Exploring a minibinder interface on histone deacetylase

The binder covers a patch of histone deacetylase made mostly of loops, where aromatic and aliphatic side chains lie among charged ones. All structures and binding outcomes here are computer predictions, and none has been measured.

Target sequence: MDVKEETIMKSDDILKTTHVWYASYGSNMNPERFYCYIQGGKPEGSTKTEKGCRDHTLPVEVRTLSLPYEAYFAHYADRWGGAPVFIDPNKGDKHSFFVCYLVTMEQYLDVMAQENGLLEVESELSRLVNDQTALLKGLYGKMMNVGTMDGFPIFTFTNPKRPEVESEFPPAIPYLKTILKGLMNQCGLLEEEAADYLLSLEGVSPAYTRSELIELAVDAQEKIK

Starting minibinder: EIDYTPEEKALRKNARELFTYMFEELGMTAKQVGRLAKKLFGGSPLFNLILDVYYDVADEEAR

Here is the predicted structure of the unmutated complex.
Amino acid sequence: MDVKEETIMKSDDILKTTHVWYASYGSNMNPERFYCYIQGGKPEGSTKTEKGCRDHTLPVEVRTLSLPYEAYFAHYADRWGGAPVFIDPNKGDKHSFFVCYLVTMEQYLDVMAQENGLLEVESELSRLVNDQTALLKGLYGKMMNVGTMDGFPIFTFTNPKRPEVESEFPPAIPYLKTILKGLMNQCGLLEEEAADYLLSLEGVSPAYTRSELIELAVDAQEKIK
Amino acid sequence: EIDYTPEEKALRKNARELFTYMFEELGMTAKQVGRLAKKLFGGSPLFNLILDVYYDVADEEAR
């Protein structure tokens, strides 16, 4: 993927944009999971039913990128029963896979609100536009502008601060399977490649071995429901 | 910065005092404190707020 799409769009152009790329790096890389945030529903392996966006229109386009933000597992998500994934908001040498969805600005904000259990987040749009970042309550409370692709800004969200200590809680199996589906089906990784990617992320080893992750990847390829 | 409610501020202060006590007075490791926090506060709608404080304290203690 072309990392040259990291150029930040000017604030005035962002205000005029019809759409934005929402860059996902976790369970939302799987469209079956992400579309529950758009249209409402309960994804496989989650205990929570998502409300959906005000606008239920599916994304205009889906694209995969590699961006220089290191992914890691930390904290705890009750809906999955384990640590969810984040990116370090500071650029580094390690790249992570992103599945980007071309959605409206309203849809991006509605997804952000659902992720953090907030009613709405429009009040923070001006800070994201002007300062390239905004801060809200919740696990994914840091909104970030991380580049431009095809004339649209690329937005994501993560935790404001990466913990220095290692995660106490491993990611849950259903959560990992959802991520593996995204890595294989959207990012085009083979089972062993997807397993090796996850194994490289802080928080996975030693709770999961390489062979266990490969088994999960194989199992995740079987579509159920 | 983040606009915490007075109740959230009080909870964060109390959580900080509790975790500091566990680390400094009880000599617990970050692993032990994190597991105990999950056992005591897991399932609460405020658990993530408590965990945020846990990470702040654990990082300080590791330095």
């Amino acid at each position: 993927m072309d990392v040259k799409e990291e150029t930040i769009m000017k604030s005035d152009d962002i205000l005029k944009t019809t759409h934005v790329w929402y860059a996902s790096y976790g369970s939302n890389m799987n469209p079956e999971r992400f579309y529950c945030y758009i249209q409402g529903g309960k994804p496989e392996g989650s205990t929570k039913t998502e409300k959906g966006c005000r606008d239920h229109t599916l994304p205009v386009e889906v694209r995969t990128l590699s961006l220089p933000y290191e992914a890691y597992f930390a904290h705890y998500a009750d809906r999955w029963g384990g640590a969810p994934v984040f990116i370090d908001p500071n650029k580094g040498d390690k790249h992570s896979f992103f599945v980007c969805y071309l959605v409206t600005m309203e849809q991006y904000l509605d997804v952000m609100a659902q992720e953090n259990g907030l009613l709405e987040v429009e009040s923070e749009l001006s800070r994201l536009v002007n300062d390239q970042t905004a801060l809200l309550k919740g696990l994914y409370g840091k909104m970030m502008n991380v580049g431009t692709m095809d004339g649209f800004p690329i937005f994501t969200f993560t935790n404001p601060k990466r913990p220095e200590v290692e995660s106490e809680f491993p990611p849950a199996i259903p959560y990992l399977k959802t991520i593996l589906k995204g890595l294989m089906n959207q990012c085009g990784l083979l089972e062993e490649e997807a397993a090796d990617y996850l194994l490289s992320l802080e928080g996975v080893s030693p709770a999961y071995t390489r062979s266990e992750l490969i088994e999960l990847a194989v199992d995740a390829q079987e579509k159920i429901k | 910065e983040i606009d915490y409610t007075p109740e959230e501020k009080a909870l964060r202060k109390n959580a900080r005092e509790l975790f500091t006590y566990m680390f400094e007075e009880l000599g617990m490791t970050a692993k032990q404190v994190g597991r105990l926090a999950k056992k005591l506060f897991g399932g609460s709608p405020l658990f993530n707020l408590i965990l945020d404080v846990y990470y702040d304290v654990a990082d300080e203690e590791a330095r």

Residues numbered up to 63 are the binder's, and all higher numbers are the target's. Each variant is built on the incumbent, the best design so far, and compared with it.

Q: Give me a call on glutamate 1 to isoleucine with tyrosine 55 to tryptophan: keep, cut, or indifferent?

A: Cut; predicted binding worsens. Glu1 only grazes Leu135, but Tyr55, in the third helix, hydrogen-bonds to the His75 backbone and rests against His75, Pro163 and Val165. The variant cannot be placed reliably. Tryptophan is bulkier and lacks the hydroxyl, making it a plausible but unproven culprit.

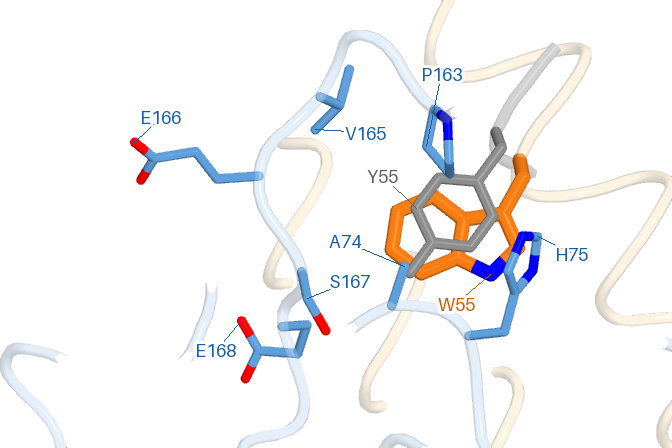
Tyrosine 55 to tryptophan near His75, Pro163 and Val165, with the old side chain gray, the new one orange and target residues blue. In every panel, a dashed line is a polar contact in that particular model; the text follows the consensus of the predictions, so the two can differ.

Q: Is the variant with asparagine 48 and alanine 58 both changed to isoleucine predicted to bind worse?

A: Yes, far worse. In the incumbent's third helix, Asn48 touches Leu139 and Ala58 touches Val165. Greasy partners might seem to invite isoleucine, yet no dependable complex emerges. Its branched shape may fit poorly at either site.

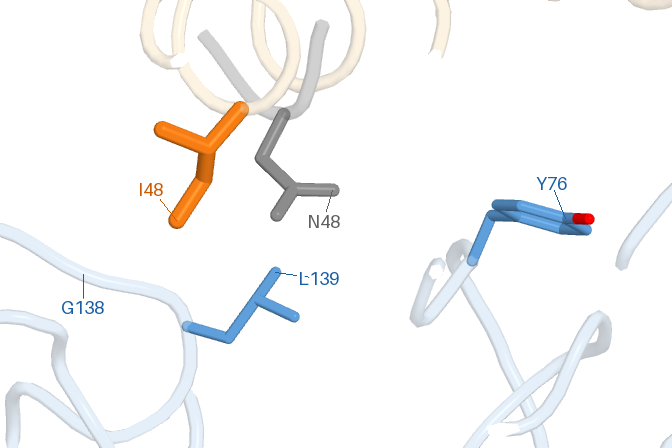
Asparagine 48 to isoleucine beside Tyr76, Gly138 and Leu139.

Q: Tag glycine 34 to isoleucine plus lysine 38 to tyrosine with one prediction: better, worse, tie.

A: Worse, by a wide margin. On the second helix, Gly34 skims Glu168 and Phe169, while Lys38 lies against Tyr76 and Phe169. The variant's placement is uncertain; two bulkier side chains may hold this helix off the target.

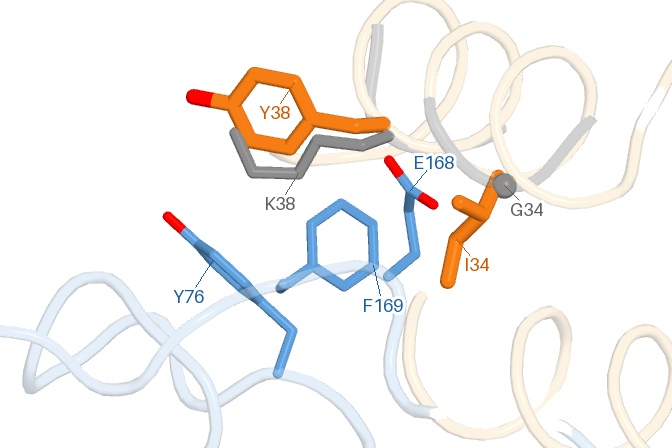
Lysine 38 to tyrosine and glycine 34 to isoleucine, overlaid on the earlier pose near Tyr76, Glu168 and Phe169.

Q: Is it true that glycine 43 to arginine with leucine 51 to isoleucine would leave predicted binding unaffected?

A: No, it would drop. Gly43 sits in a loop at the fringe of Asp78, and Leu51, in the third helix, meets His75 and Phe169. Arginine could in principle pair with Asp78, but no trustworthy arrangement appears. Lost loop flexibility or isoleucine's earlier branching could be responsible.

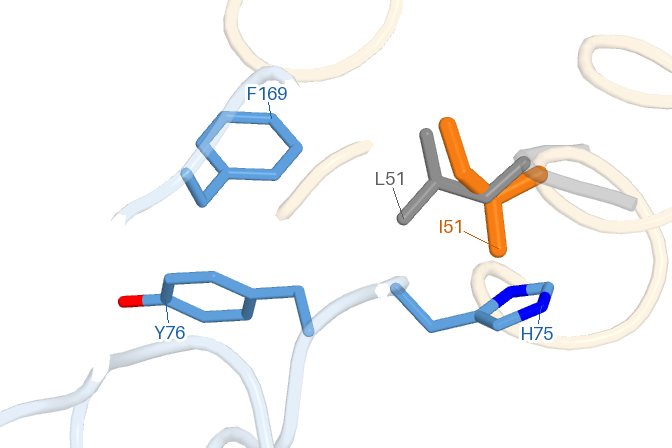
Leucine 51 to isoleucine beside His75, Tyr76 and Phe169.

Q: Keep, cut, or indifferent on glutamate 1 to methionine with glutamate 8 to tryptophan?

A: Cut; modelled binding worsens sharply. Glu1 has little contact to lose, whereas Glu8, in the first helix, forms a salt bridge with Lys137. Tryptophan cannot supply that charge, which may explain why the variant finds no clear seat.

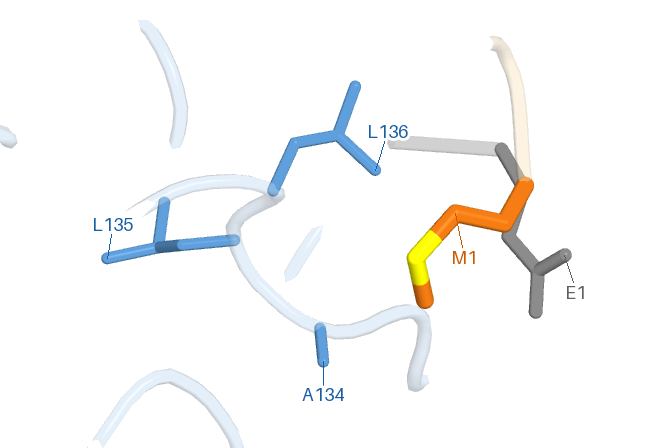
Glutamate 1 to methionine near Ala134, Leu135 and Leu136.

Q: Should we expect worse binding from glycine 34 to tyrosine with alanine 58 to glutamine?

A: Yes, much worse. Both original residues are tiny and face the target, Gly34 toward Glu168 and Phe169, and Ala58 toward Val165. The binding geometry becomes uncertain. Each position has now been enlarged in two losing pairs, suggesting limited room at one or both.

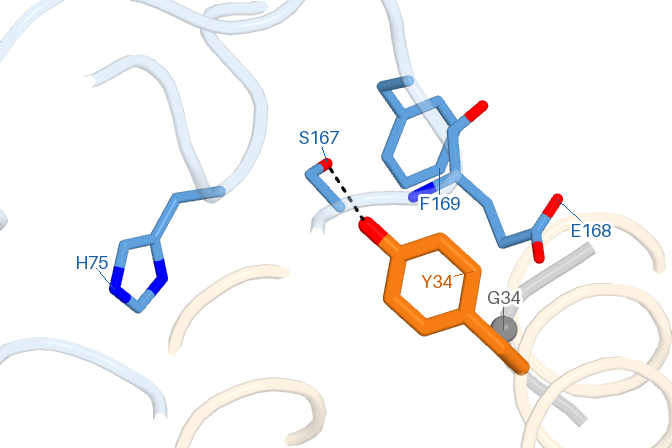
Glycine 34 to tyrosine near Ser167, Glu168 and Phe169.

Q: Better, worse or tie: how is asparagine 48 to tyrosine predicted to fare?

A: Far better, and it becomes the incumbent. Asn48 touches only Leu139, while Tyr48 covers Gly138 as well. Glu8 also settles against Lys137. Glycine leaves its backbone exposed, and a flat ring probably suits that surface. This lone edit shows that the position can profit from a larger residue.

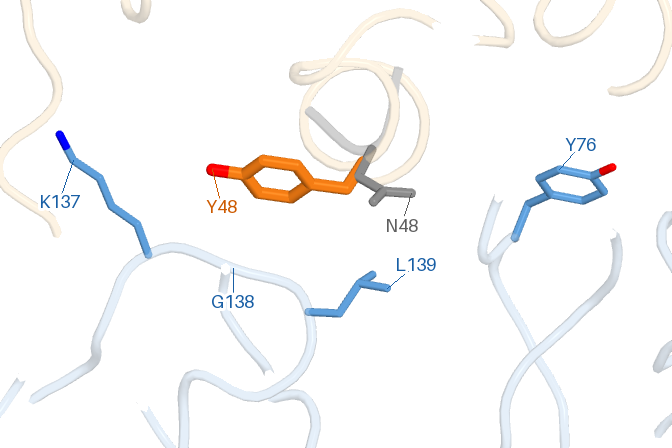
Asparagine 48 to tyrosine beside Lys137, Gly138 and Leu139.

Q: Would threonine 5 to valine with glycine 43 to tyrosine leave expected binding unchanged?

A: No, it would fall steeply. These loop residues only brush the target, Thr5 at Lys137 and Gly43 at Asp78, so contacts say little about why the complex becomes ill defined. Threonine may cap the first helix, and glycine may permit a tight turn.

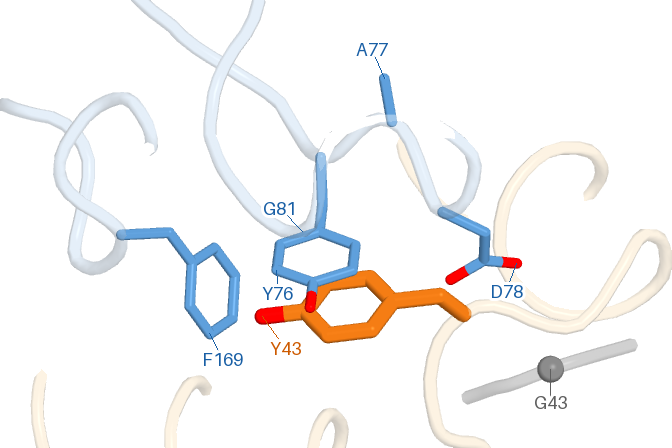
Glycine 43 to tyrosine, overlaid on the earlier pose near Tyr76, Ala77 and Asp78.

Q: What is your call on lysine 31 to tyrosine with aspartate 56 to tryptophan: keep, cut, or indifferent?

A: Cut; predicted binding is much weaker. Lys31, in the second helix, lies against Glu168, and Asp56, in the third, makes a salt bridge with Lys161. No convincing placement survives. Aromatic rings remove both complementary charges, a likely cost that cannot be divided between the edits.

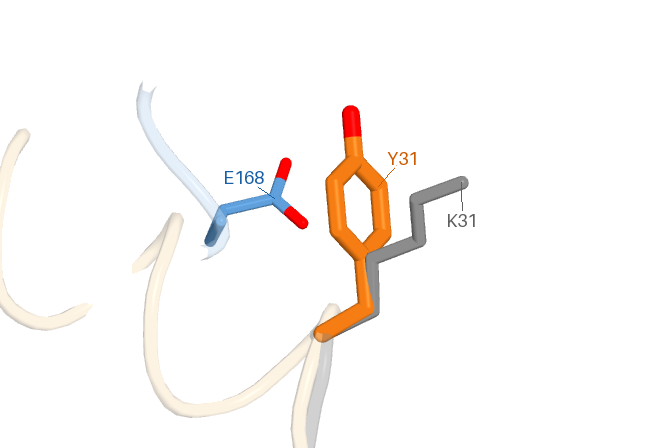
Lysine 31 to tyrosine, overlaid on the earlier pose beside Glu168.

Q: Is the tyrosine 4 to isoleucine variant predicted to bind worse?

A: Yes, worse. Either side chain in this opening loop makes only glancing contact with Lys137, and the variant even gains a hydrogen bond from the Gly43 backbone to Asp78. The contacts do not explain the loss.

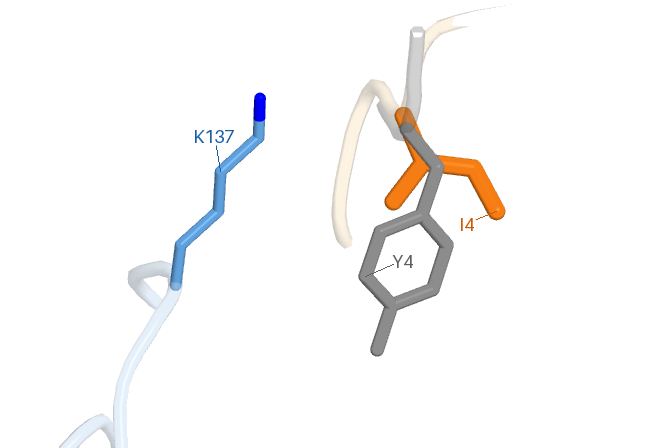
Tyrosine 4 to isoleucine near Lys137.

Q: Tag the modelled binding of leucine 51 to valine: better, worse, tie.

A: Worse. In this incumbent Leu51 touches His75 and Tyr76; Val51 touches His75 and Phe169. Tyr55 trades its hydrogen bond to the His75 backbone for one to the Glu168 backbone and picks up Ser167, while Tyr48 loses Gly138. The shorter, branched side chain seems to shift how the helix sits.

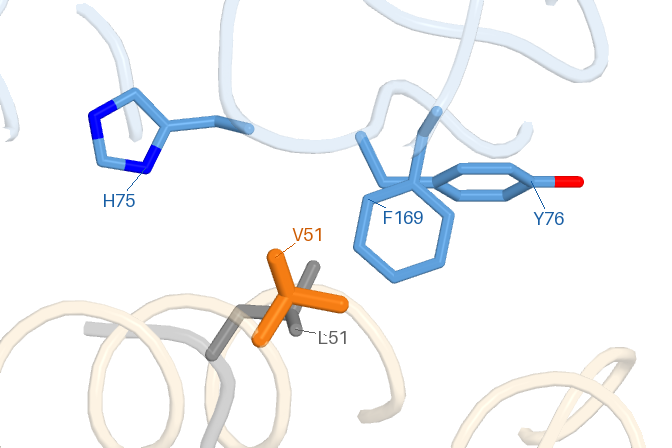
Leucine 51 to valine beside His75, Tyr76 and Phe169.

Q: Is it true that tyrosine 55 to phenylalanine with alanine 58 to glycine would leave computed binding unaffected?

A: No, it would drop heavily. Phe55 keeps His75 and Pro163 but swaps Val165 for Ser167 and, without a hydroxyl, loses the bond to the His75 backbone. Gly58 hardly reaches Val165 and may loosen the helix. A new contact between Glu1 and Thr133 evidently does not compensate.

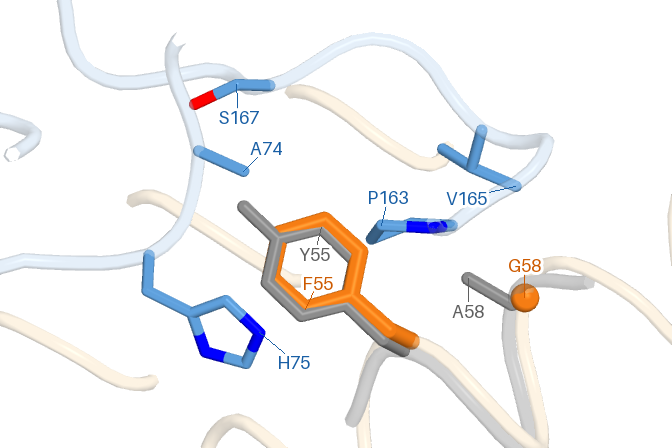
Tyrosine 55 to phenylalanine and alanine 58 to glycine near His75, Pro163, Val165 and Ser167.

Q: Give me a call on lysine 38 to tyrosine with phenylalanine 47 to isoleucine: keep, cut, or indifferent?

A: Cut; expected binding worsens greatly. Tyr38 retains lysine's contacts with Tyr76 and Phe169 and adds a hydrogen bond to Tyr76. However, Phe47 in the third helix leans on Tyr76, and Ile47 has no lasting target contact. Losing that ring may be the cost, though Tyr38 has now appeared in two losing pairs.

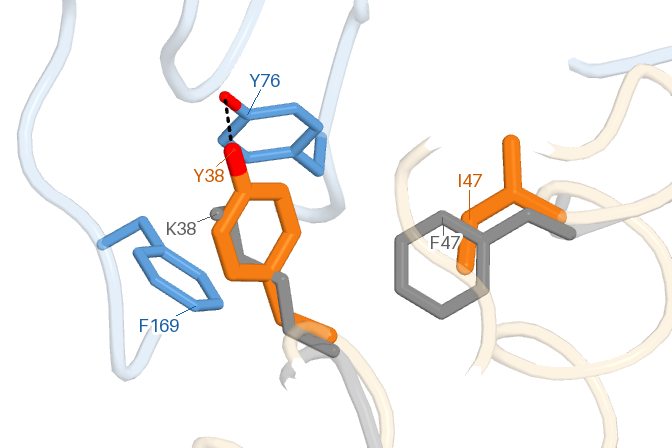
Lysine 38 to tyrosine and phenylalanine 47 to isoleucine near Tyr76 and Phe169.

Q: Will isoleucine 2 to leucine with glutamate 8 to aspartate make predicted binding worse?

A: Yes, worse. Leu2, in the opening loop, keeps Leu135 but exchanges Lys137 for Leu136. Asp8 preserves the salt bridge to Lys137 without glutamate's close packing, and Asp59 loses Pro163. Both edits uncover Lys137, suggesting that its hydrocarbon stem matters alongside its charge.

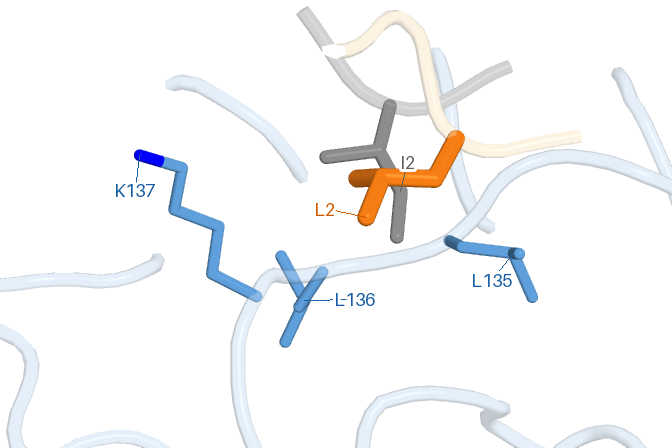
Isoleucine 2 to leucine beside Leu135, Leu136 and Lys137.

Q: Which prediction fits threonine 5 to aspartate with tyrosine 55 to serine: better, worse, tie?

A: Worse, and by a lot, with no reliable docking arrangement. Thr5 scarcely meets Lys137. Serine keeps a hydroxyl at position 55 but is probably too short to reach the His75 backbone or fill the space by Pro163 and Val165.

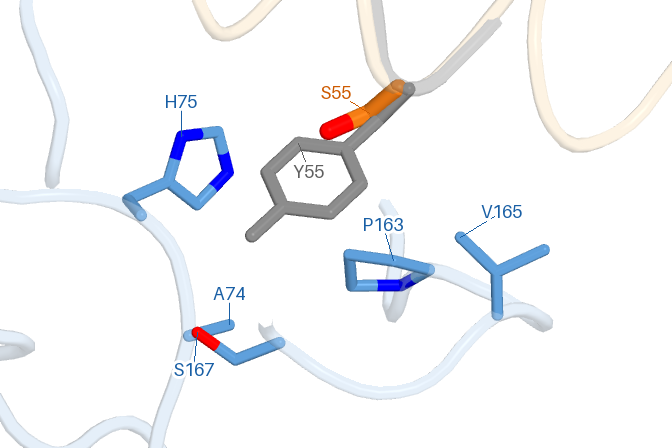
Tyrosine 55 to serine, overlaid on the earlier pose near His75, Pro163 and Val165.

Q: Would leucine 51 to glutamine with aspartate 52 to serine leave modelled binding unaffected?

A: No, it would rise, and both edits join the incumbent. Gln51 keeps His75 but lets go of Tyr76, while Ser52, like its predecessor, only skirts His75. Elsewhere Ile2 gains Leu136, Tyr48 gains Lys137, and the Gly43 backbone hydrogen-bonds to Asp78. Glutamine, unlike isoleucine or valine, is unbranched near the backbone and may seat the helix better, but removing the neighbouring charge could matter too.

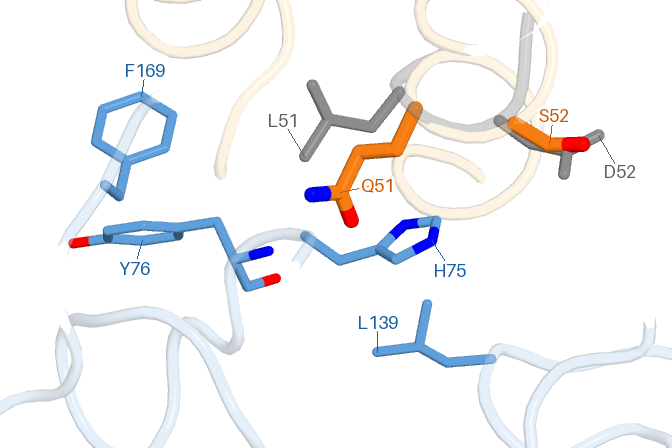
Leucine 51 to glutamine and aspartate 52 to serine near His75, Tyr76, Leu139 and Phe169.

Q: Keep, cut, or indifferent on tyrosine 54 to glutamate with tyrosine 55 to glutamine?

A: Cut; predicted binding worsens severely. In the incumbent, Tyr54 lies against Glu168 and hydrogen-bonds to it, while Tyr55 holds His75, Pro163 and Val165. The variant's position is unresolved. Two rings disappear, and the new glutamate may repel Glu168.

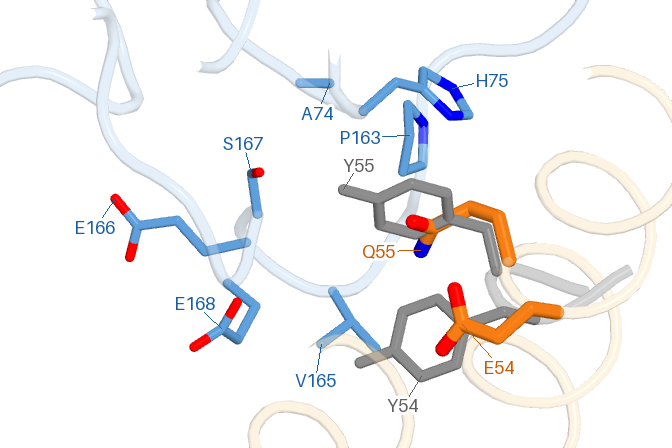
Tyrosine 55 to glutamine and tyrosine 54 to glutamate near His75, Pro163, Val165 and Glu168.

Q: Is the variant with alanine 15 to methionine and glycine 34 to alanine expected to bind worse?

A: No, better, and both edits are kept. Position 15, in the first helix, stays clear of the target. Ala34 rests on Glu168, which glycine only skims, although the Gly43 bond to Asp78 is lost. A methyl may fit where isoleucine and tyrosine are too large, but Met15 could also help through the binder's fold.

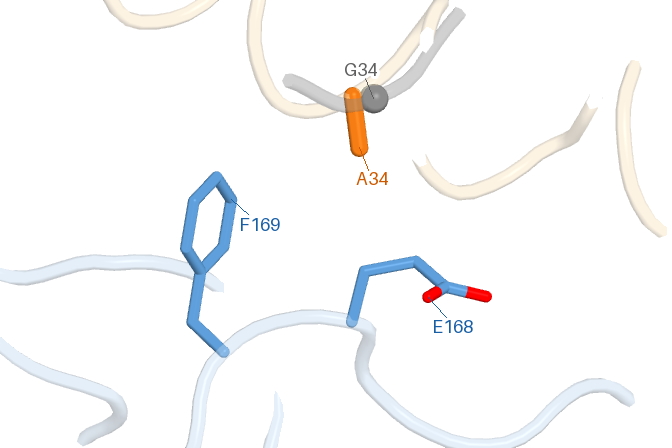
Glycine 34 to alanine beside Glu168 and Phe169.

This last incumbent is the best design overall. It carries Met15, Ala34, Tyr48, Gln51 and Ser52, and is predicted to bind far better than the start, with a confidently modelled interface.

Final sequence: EIDYTPEEKALRKNMRELFTYMFEELGMTAKQVARLAKKLFGGSPLFYLIQSVYYDVADEEAR

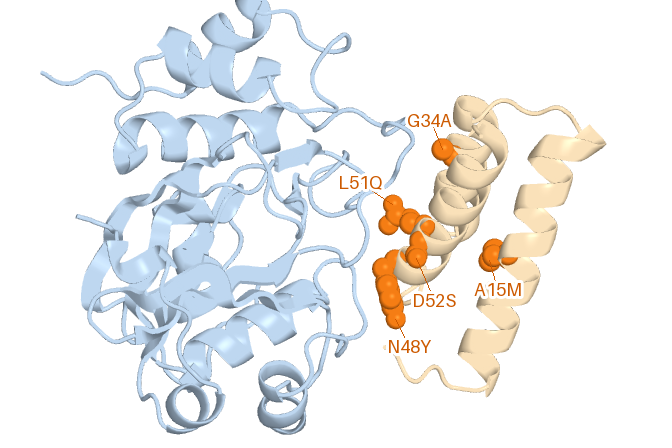
The final complex, with the target pale blue, the binder pale orange and side chains that differ from the start as orange spheres.

The predictions favor a binder whose third helix carries the interface. The clearest gain is tyrosine at 48, spread over Lys137, Gly138 and Leu139. Tyrosine at 55 offers both a ring and a hydrogen bond to the His75 backbone; every variant replacing it loses, though always with a second edit. Phe47 supplies a ring against Tyr76. Glutamine at 51, adopted alongside Ser52, touches His75 and Tyr76 in the final model and hydrogen-bonds to the Tyr76 backbone.

Around this core, the models favor alanine at 34 and 58, Ile2 and Glu8 against Lys137, Lys31 by Glu168, Lys38 against Tyr76 and Phe169, and Asp56 paired with Lys161. They argue against valine at 51 and isoleucine at 4. On the weaker evidence of paired edits, they also discourage bulk at 34, 43 or 58, isoleucine at 51, and trading salt bridges for aromatic rings.